The target is an integron gene cassette protein from Rhodopirellula sallentina.

Target sequence: MGFEIFAMSDDAAALPTREEFLTPFGDAIKSDADGWMQLDFGGIPNSCDVSYSVDDSGFVRGFTVFRPVTSPLLWAAIFALIRDYQFFVMWPGDCAPVVGDSGTPLPQGLADDFGDAIVAQSENDLPRLIKES

Starting binder sequence: MRIHKDGTVELTPEEPGIDKEVVRFMVRLAKALLPDLEIEELGERARRRLRNRMGGAFDPYYDAMIEALREARR

Backbone model:
Amino acid sequence: MGFEIFAMSDDAAALPTREEFLTPFGDAIKSDADGWMQLDFGGIPNSCDVSYSVDDSGFVRGFTVFRPVTSPLLWAAIFALIRDYQFFVMWPGDCAPVVGDSGTPLPQGLADDFGDAIVAQSENDLPRLIKES
Amino acid sequence: MRIHKDGTVELTPEEPGIDKEVVRFMVRLAKALLPDLEIEELGERARRRLRNRMGGAFDPYYDAMIEALREARR
Repeated sequence: MGFEIFAMSDDAAALPTREEFLTPFGDAIKSDADGWMQLDFGGIPNSCDVSYSVDDSGFVRGFTVFRPVTSPLLWAAIFALIRDYQFFVMWPGDCAPVVGDSGTPLPQGLADDFGDAIVAQSENDLPRLIKES
Repeated sequence: MRIHKDGTVELTPEEPGIDKEVVRFMVRLAKALLPDLEIEELGERARRRLRNRMGGAFDPYYDAMIEALREARR
């Protein structure tokens, strides 16, 4: 499992507002200190942090999941975001970018260094791909 | 790693293993996305360009990334 997961976007990506970004995390959000969220998916071992920022137009263009936990609810939230919006996901190491839809725009030059994007078919693909990498 | 009250994360590049791998990944990604980045221009302009290109996902790491890029130029 990676230590951090980075969700990023191309300039052309369709992205959520802050309210839309927060929605998949739901009741797991225990605090949000100016874009630093503490998430709790069912007690202390299932807690992690997410950092995000809102651009001048009101959209979340990227976020970081710190020390992701194994809770299916976390992976479902991340998958909902990459399926409904046009983030791509990467983590440290030799990984290809992971998208939720084949139409997700990717920055020019990314595939040359990291390979072609992998389309996740379900929330379970994310932890599987991290483990296999 | 240090986490401030406003949620800002401060990293130390000397932390064992993990931070160096993250920084190497970020440098590799920055070079792929901004091949014309002028690293000698001291961080703040580079930071803004990186943030604009990559979103806020790397906000906690930009100081470490800029320092690593600066070290590579010496």

All structures and binding effects described here were predicted by computation, with no experimental measurement.

## Trial 1: Val9Met, Asp59Ser

With Val9Met in a binder loop and Asp59Ser in helix 3, predicted binding was unchanged. Val9 had rested against target Trp36, a contact methionine did not keep, while position 59 went from grazing target Ser53 to grazing Phe66. Binder Arg28 also lost its salt bridge to target Asp94, so these contacts appeared dispensable. The starting design remained the parent sequence.

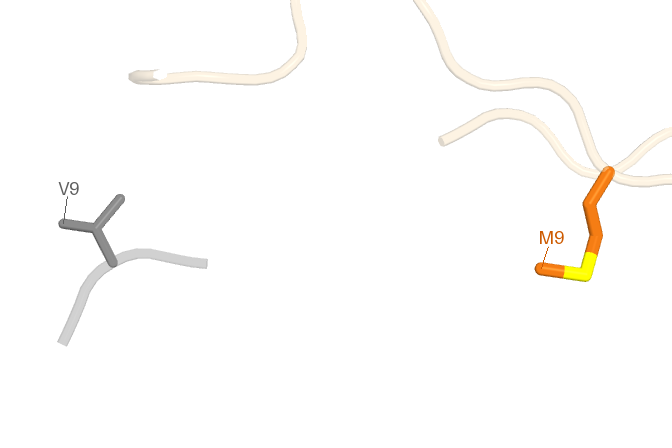
Val9Met, with no target residue close enough to draw; close-ups show old side chains in gray, new ones in orange and target residues in blue. Here and below, any dashes link polar atoms that lie close in one sampled model; the text counts only contacts that most of the models share.

## Trial 2: Val22Ile, Leu29Arg

The helix 1 swaps Val22Ile and Leu29Arg ranked far worse, and the binder could not be placed reliably. Val22 had touched target Pro92, and Leu29 had lain against target Met8 and Phe114. Isoleucine is a modest change, so the likelier cause was arginine's charge among those nonpolar side chains.

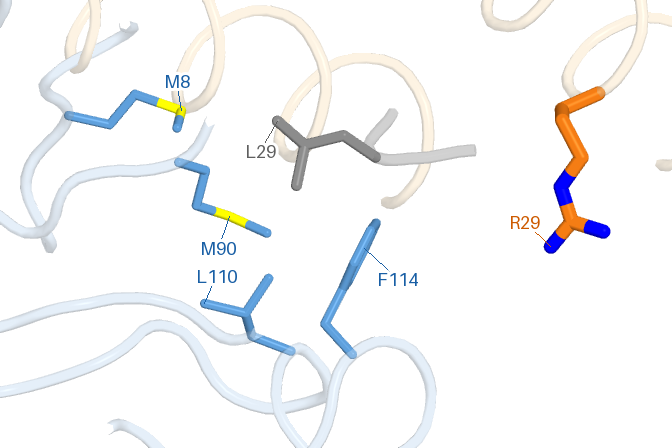
Leu29Arg laid onto the earlier pose, with target Met8, Met90, Leu110 and Phe114.

## Trial 3: Val22Ala, Phe25Glu, Gly56Lys

Predicted affinity decreased sharply with Val22Ala and Phe25Glu in helix 1 and Gly56Lys in a loop. No dependable complex emerged. Phe25 had nestled among target Phe6, Met90, Trp91, Pro92 and Phe114, a hydrophobic pocket poorly suited to a carboxylate. Shrinking Val22 beside target Pro92, or replacing the flexible glycine near target Ser53, may have added to the loss.

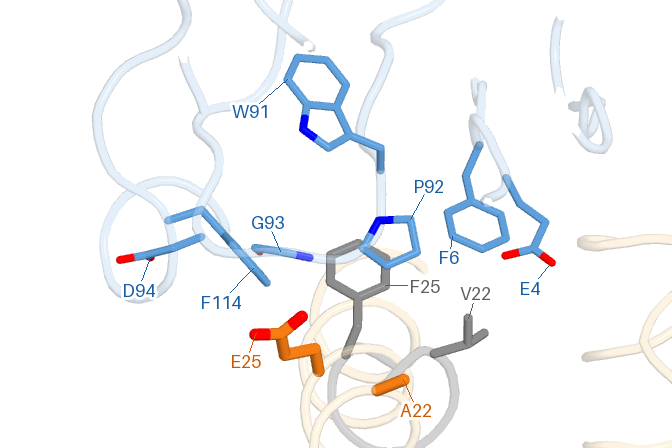
Phe25Glu and Val22Ala, with target residues including Phe6, Trp91, Pro92 and Phe114.

## Trial 4: Ile18Val, Phe25Glu

Pairing the loop swap Ile18Val with Phe25Glu also ranked far worse and left the binding mode unresolved. Ile18 had made no lasting contact with the target, and valine is chemically similar. This pointed more directly to position 25, where glutamate would remove the aromatic ring and need to shed water to enter the pocket.

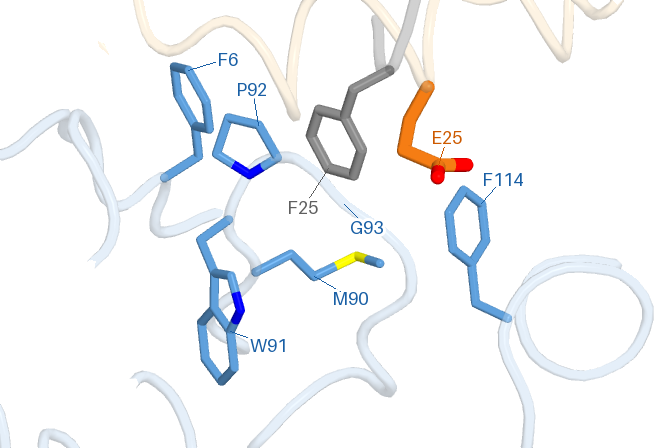
Phe25Glu laid onto the earlier pose, with target residues including Phe6, Met90, Trp91 and Phe114.

## Trial 5: Leu29Gln, Met54Phe

Leu29Gln in helix 1 and Met54Phe in helix 2 reduced predicted binding, and the binder's placement became uncertain. Met54 had only brushed target Met8, whereas Leu29 had covered both Met8 and Phe114. A polar amide probably suited that greasy surface poorly, though this trial alone could not separate the swaps.

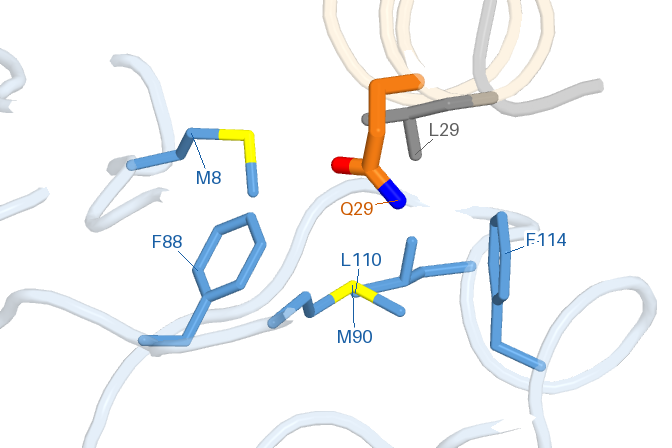
Leu29Gln, with target Met8, Phe88, Met90, Leu110 and Phe114.

## Trial 6: Pro35Ala, Arg53Tyr, Met54Phe

Pro35Ala in a loop, with Arg53Tyr and Met54Phe in helix 2, improved predicted binding and gave a new parent sequence. The binder shifted on the target, while position 35 stayed off the interface. Arg53 had formed salt bridges with target Asp10 and Asp11. Tyrosine instead lay against target Met8 and Arg61, hydrogen-bonded to Arg61 and paired backbone to backbone with Phe63.

Phe54 settled onto target Phe6 and Met8, with backbone hydrogen bonds to Ser51 and Thr64. Covering the target's strands with aromatic rings plausibly outweighed the lost exposed salt bridges, although no single swap could be credited. The result also implicated Leu29Gln in the previous trial.

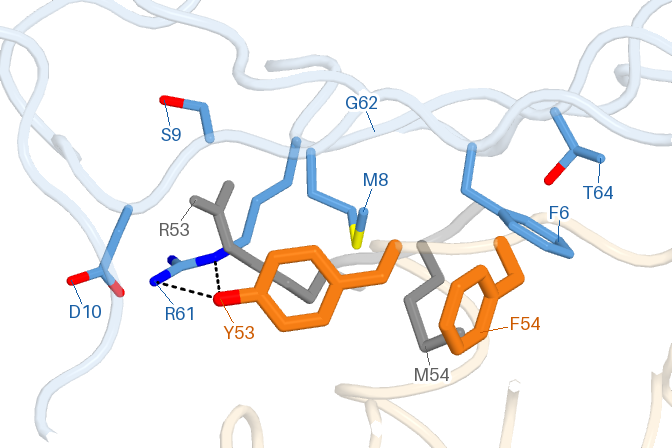
Arg53Tyr and Met54Phe, with the old binder laid onto the new pose and target residues including Phe6, Met8, Arg61 and Thr64.

## Trial 7: Gly17Ser, Met26Tyr

The variant carrying Gly17Ser in a loop and Met26Tyr in helix 1 ranked far worse. Position 17 remained clear of the target. Tyr26 kept methionine's contact with target Phe6 and added a hydrogen bond to Glu4, while binder Tyr53 moved from target Arg61 toward Ser9. The bulkier ring may have disturbed the fit, but the contacts did not explain so large a drop.

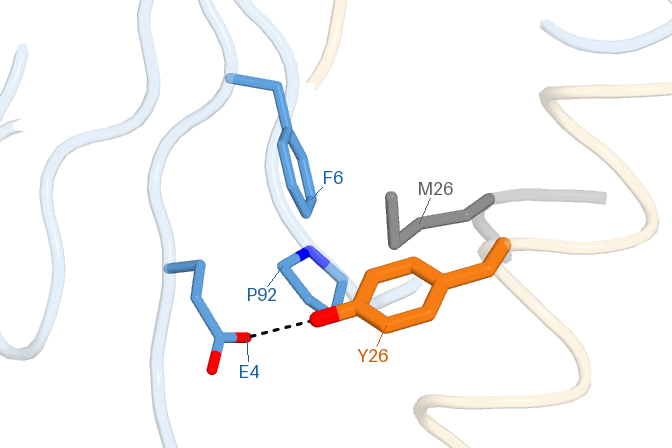
Met26Tyr, with target Glu4, Phe6 and Pro92.

## Trial 8: Ala32Arg, Asn52Glu

Predicted affinity increased with Ala32Arg in helix 1 and Asn52Glu in helix 2, and both entered the parent sequence. Ala32 had touched only target Leu110. Arginine extended along Gly109, Leu110 and Asp113, hydrogen-bonding to the Gly109 backbone and forming a salt bridge with Asp113. Its long chain and charged tip seemed well matched to this partly nonpolar, partly acidic edge.

Glu52 kept asparagine's backbone pairing with target Gly62 and reached Arg61, but it also brought a negative charge close to target Asp55.

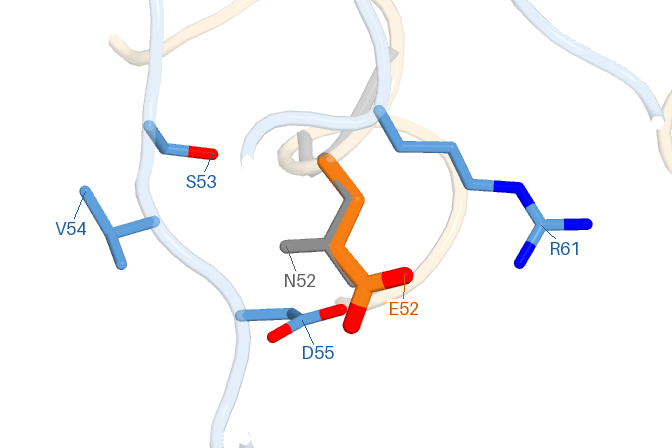
Asn52Glu, with target Ser53, Val54, Asp55 and Arg61.

## Trial 9: Lys5Ser, Asp19Phe, Lys20Pro, Arg48Glu

The loop swaps Lys5Ser and Asp19Phe, with Lys20Pro in helix 1 and Arg48Glu in helix 2, left predicted binding about the same and were not kept. Asp19 had skimmed target Met1 and Gly2, and phenylalanine leaned on target Phe3 instead. The other positions stayed off the interface. Extra aromatic contact at the target's N-terminus apparently offered little.

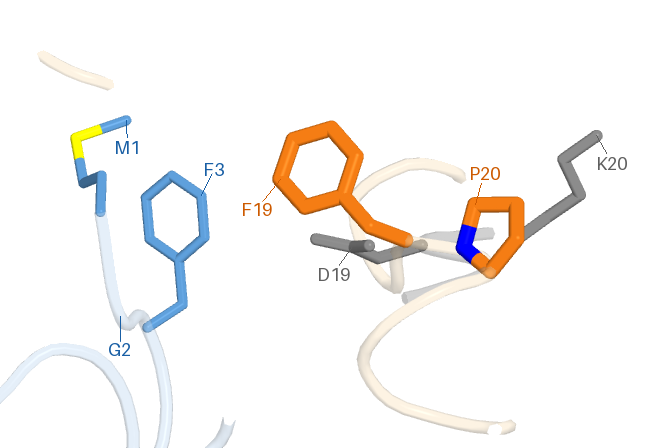
Asp19Phe and Lys20Pro, with target Met1, Gly2 and Phe3.

## Trial 10: Val23Ile, Glu52Asn

Val23Ile in helix 1 and the reversion Glu52Asn ranked level with the parent sequence, which was retained. Position 23 did not engage the target. Asn52 gave up the contact with target Arg61 and removed the like charge beside Asp55, while keeping the backbone pairing with Gly62. Since glutamate seemed unnecessary, Arg32 was the likelier source of the gain in trial 8.

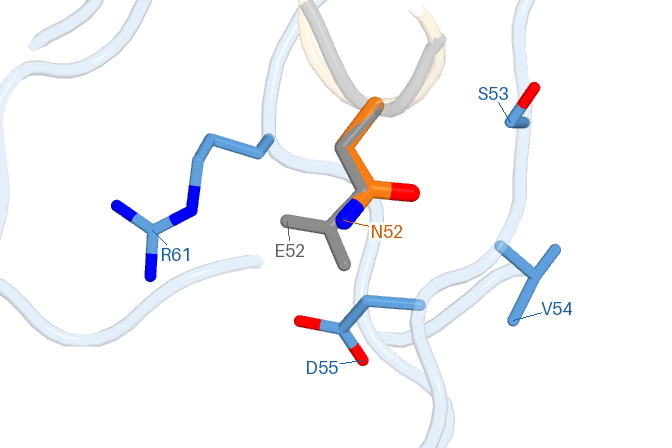
Glu52Asn, with target Ser53, Val54, Asp55 and Arg61.

## Trial 11: Arg49Tyr, Tyr53Asn, Ala57Leu, Phe58Thr

Arg49Tyr and Tyr53Asn in helix 2, with Ala57Leu and Phe58Thr in the following loop, greatly reduced predicted binding. The complex could not be modelled with confidence. The swaps removed a like charge near target Arg61, but also the rings that had covered target Met8 and Arg61 (Tyr53) and Phe6, Thr64 and Phe66 (Phe58). Leucine may also have crowded alanine's place against target Trp36 and Phe66. Blame could not be assigned to one swap.

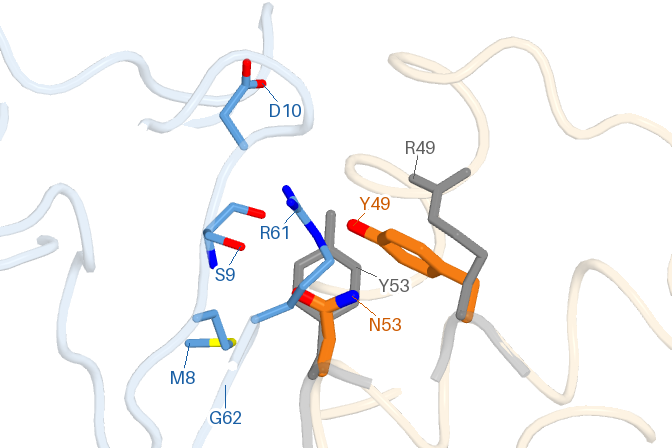
Tyr53Asn and Arg49Tyr, with target Met8, Ser9, Asp10, Arg61 and Gly62.

## Trial 12: His4Arg, Met26Lys, Leu37Phe, Glu52Ser

Combining the loop swaps His4Arg and Leu37Phe with Met26Lys and Glu52Ser ranked worse. Neither loop position met the target. Lys26 stayed against target Phe6 and gained a salt bridge to Glu4, while Ser52 lost touch with target Asp55 but kept Arg61 and Gly62. Elsewhere, binder Ala57 came away from target Phe66, and binder Phe58 from Phe6. As in trial 7, reaching Glu4 from position 26 accompanied a loss, perhaps because methionine fitted the nonpolar surface better.

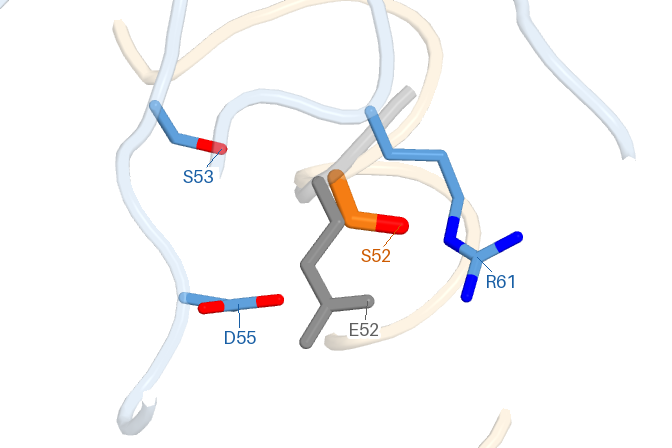
Glu52Ser, with target Ser53, Asp55 and Arg61.

## Trial 13: Phe25Asp, Arg28Lys, Glu52Lys, Tyr53Gly

Predicted affinity fell steeply with Phe25Asp and Arg28Lys in helix 1 and Glu52Lys and Tyr53Gly in helix 2. No trustworthy arrangement was found. Aspartate put a charge at the pocket position, and glycine removed the ring covering target Met8 and Arg61, either of which might have sufficed. The lysines replaced Arg28, which had touched target Phe114 and the Asp113 backbone, and Glu52, which had lain beside the positive target Arg61.

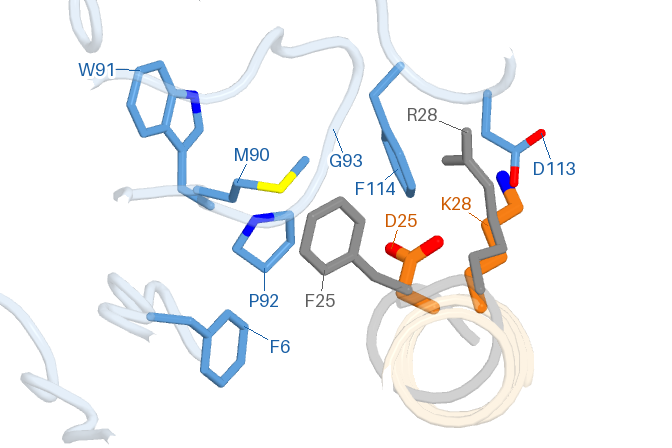
Phe25Asp and Arg28Lys laid onto the earlier pose, with target residues including Phe6, Trp91, Asp113 and Phe114.

## Trial 14: Phe25Arg, Leu33Val, Phe54Gln

Phe25Arg and Leu33Val in helix 1, together with Phe54Gln in helix 2, ranked far worse, leaving the binder's position in doubt. A positive charge seemed no more suitable for the Phe25 pocket than a negative one. However, the other swaps also stripped hydrophobic cover, as Leu33 had touched target Met8 and Phe54 had spanned target Phe6 and Met8.

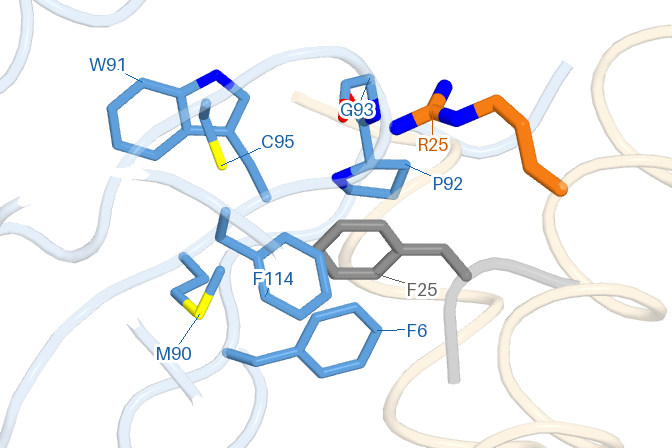
Phe25Arg laid onto the earlier pose, with target residues including Phe6, Met90, Trp91 and Phe114.

## Trial 15: Asp6Leu, Gly17Asp, Lys20Pro, Val23Ile

With Asp6Leu and Gly17Asp in loops and Lys20Pro and Val23Ile in helix 1, predicted binding improved, and this variant became the parent sequence. None of these positions held a target contact before or after, so the interface did not explain the gain. Aspartate and proline near the start of a helix can stabilize it, making an effect on the binder's own fold possible. Lys20Pro and Val23Ile had each appeared earlier in trials with no net effect.

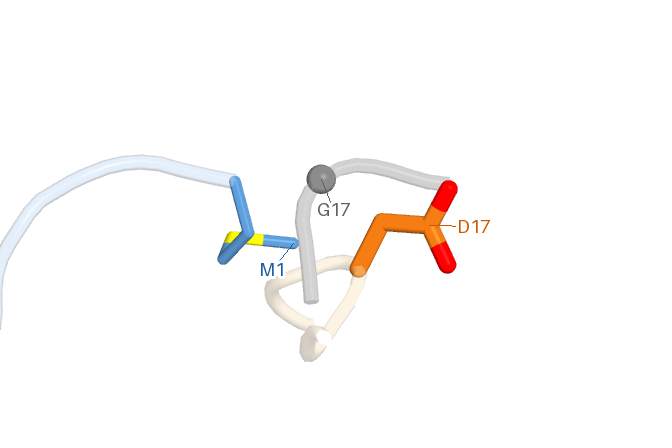
Gly17Asp, with the old binder laid onto the new pose and target Met1.

## Trial 16: Phe25Tyr, Arg28Ile, Tyr53Lys, Gly56Thr

Phe25Tyr, Arg28Ile, Tyr53Lys and Gly56Thr sharply reduced predicted binding and yielded no credible complex. Tyrosine added a hydroxyl at the hydrophobic pocket, and isoleucine shortened the side chain resting on target Phe114. Lys53 would have brought a like charge toward target Arg61, while threonine could have strained the loop where Gly56 hydrogen-bonded to target Ser51. With so many plausible causes, tyrosine at position 25 was not ruled out by itself.

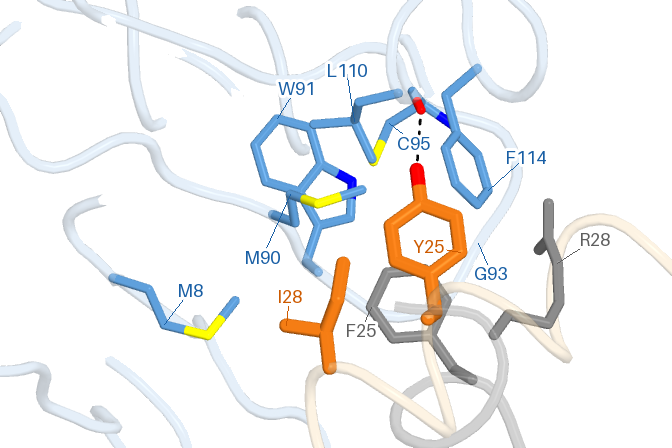
Phe25Tyr and Arg28Ile, with target residues including Met90, Trp91, Leu110 and Phe114.

## Trial 17: Glu52Gln, Phe58His

Glu52Gln and Phe58His made no appreciable difference to predicted affinity and were not adopted. Glutamine kept the backbone pairing with target Gly62, shedding both the like charge near Asp55 and a salt bridge to Arg61 present in the parent sequence. His58 stayed against target Thr64 and Phe66 and exchanged the Phe6 contact for a hydrogen bond to Glu4. This loop site appeared to accept a more polar ring.

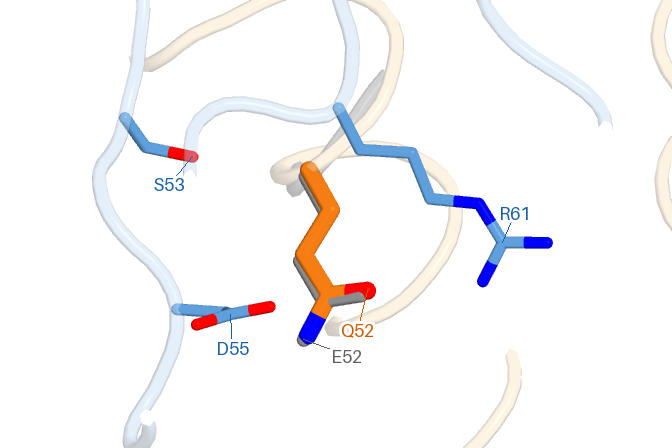
Glu52Gln, with target Ser53, Asp55 and Arg61.

## The resulting design

The best design came from trial 15. It carried the swaps from trials 6, 8 and 15, ranked far better than the start and had a confidently predicted interface.

Final binder sequence: MRIHKLGTVELTPEEPDIDPEVIRFMVRLAKRLLADLEIEELGERARRRLREYFGGAFDPYYDAMIEALREARR

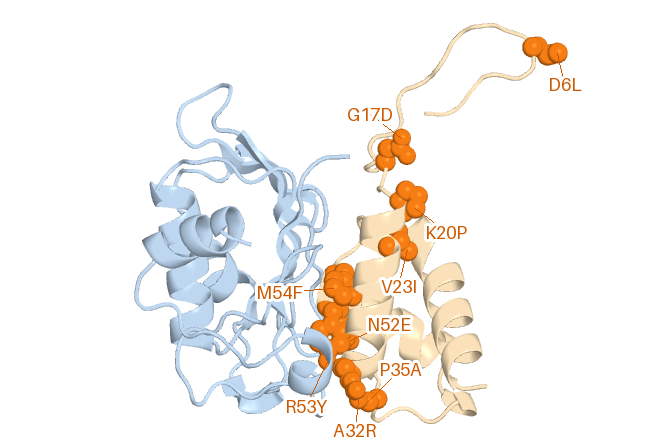
The final complex, with the target in pale blue, the binder in pale orange and side chains that differ from the start as orange spheres.

## What the predictions favor

The predictions favored hydrophobic cover of the target's strands and neighboring pocket. On binder helix 1, that meant Phe25 among target Phe6, Met90, Trp91, Pro92 and Phe114, with Met26 on Phe6, and Leu29 and Leu33 on Met8. Arginine at position 32 suited the edge formed by target Gly109, Leu110 and Asp113.

Along helix 2 and the following loop, the preferred arrangement had aromatic Tyr53 and Phe54 over target Met8, Arg61 and Phe6, small residues at 56 and 57, and a ring at 58 against target Thr64 and Phe66. Backbone hydrogen bonds to target Ser51 and Gly62 through Thr64 accompanied this packing. Position 52 accepted glutamate, asparagine or glutamine, consistent with its backbone mattering more than its charge.

The predictions argued against charge at binder position 25, polar or charged residues at 29, losing the rings at 53 and 54, and replacing Met26 to reach target Glu4. These lessons came from combined swaps, so each remains an inference, with the strongest support for keeping position 25 hydrophobic.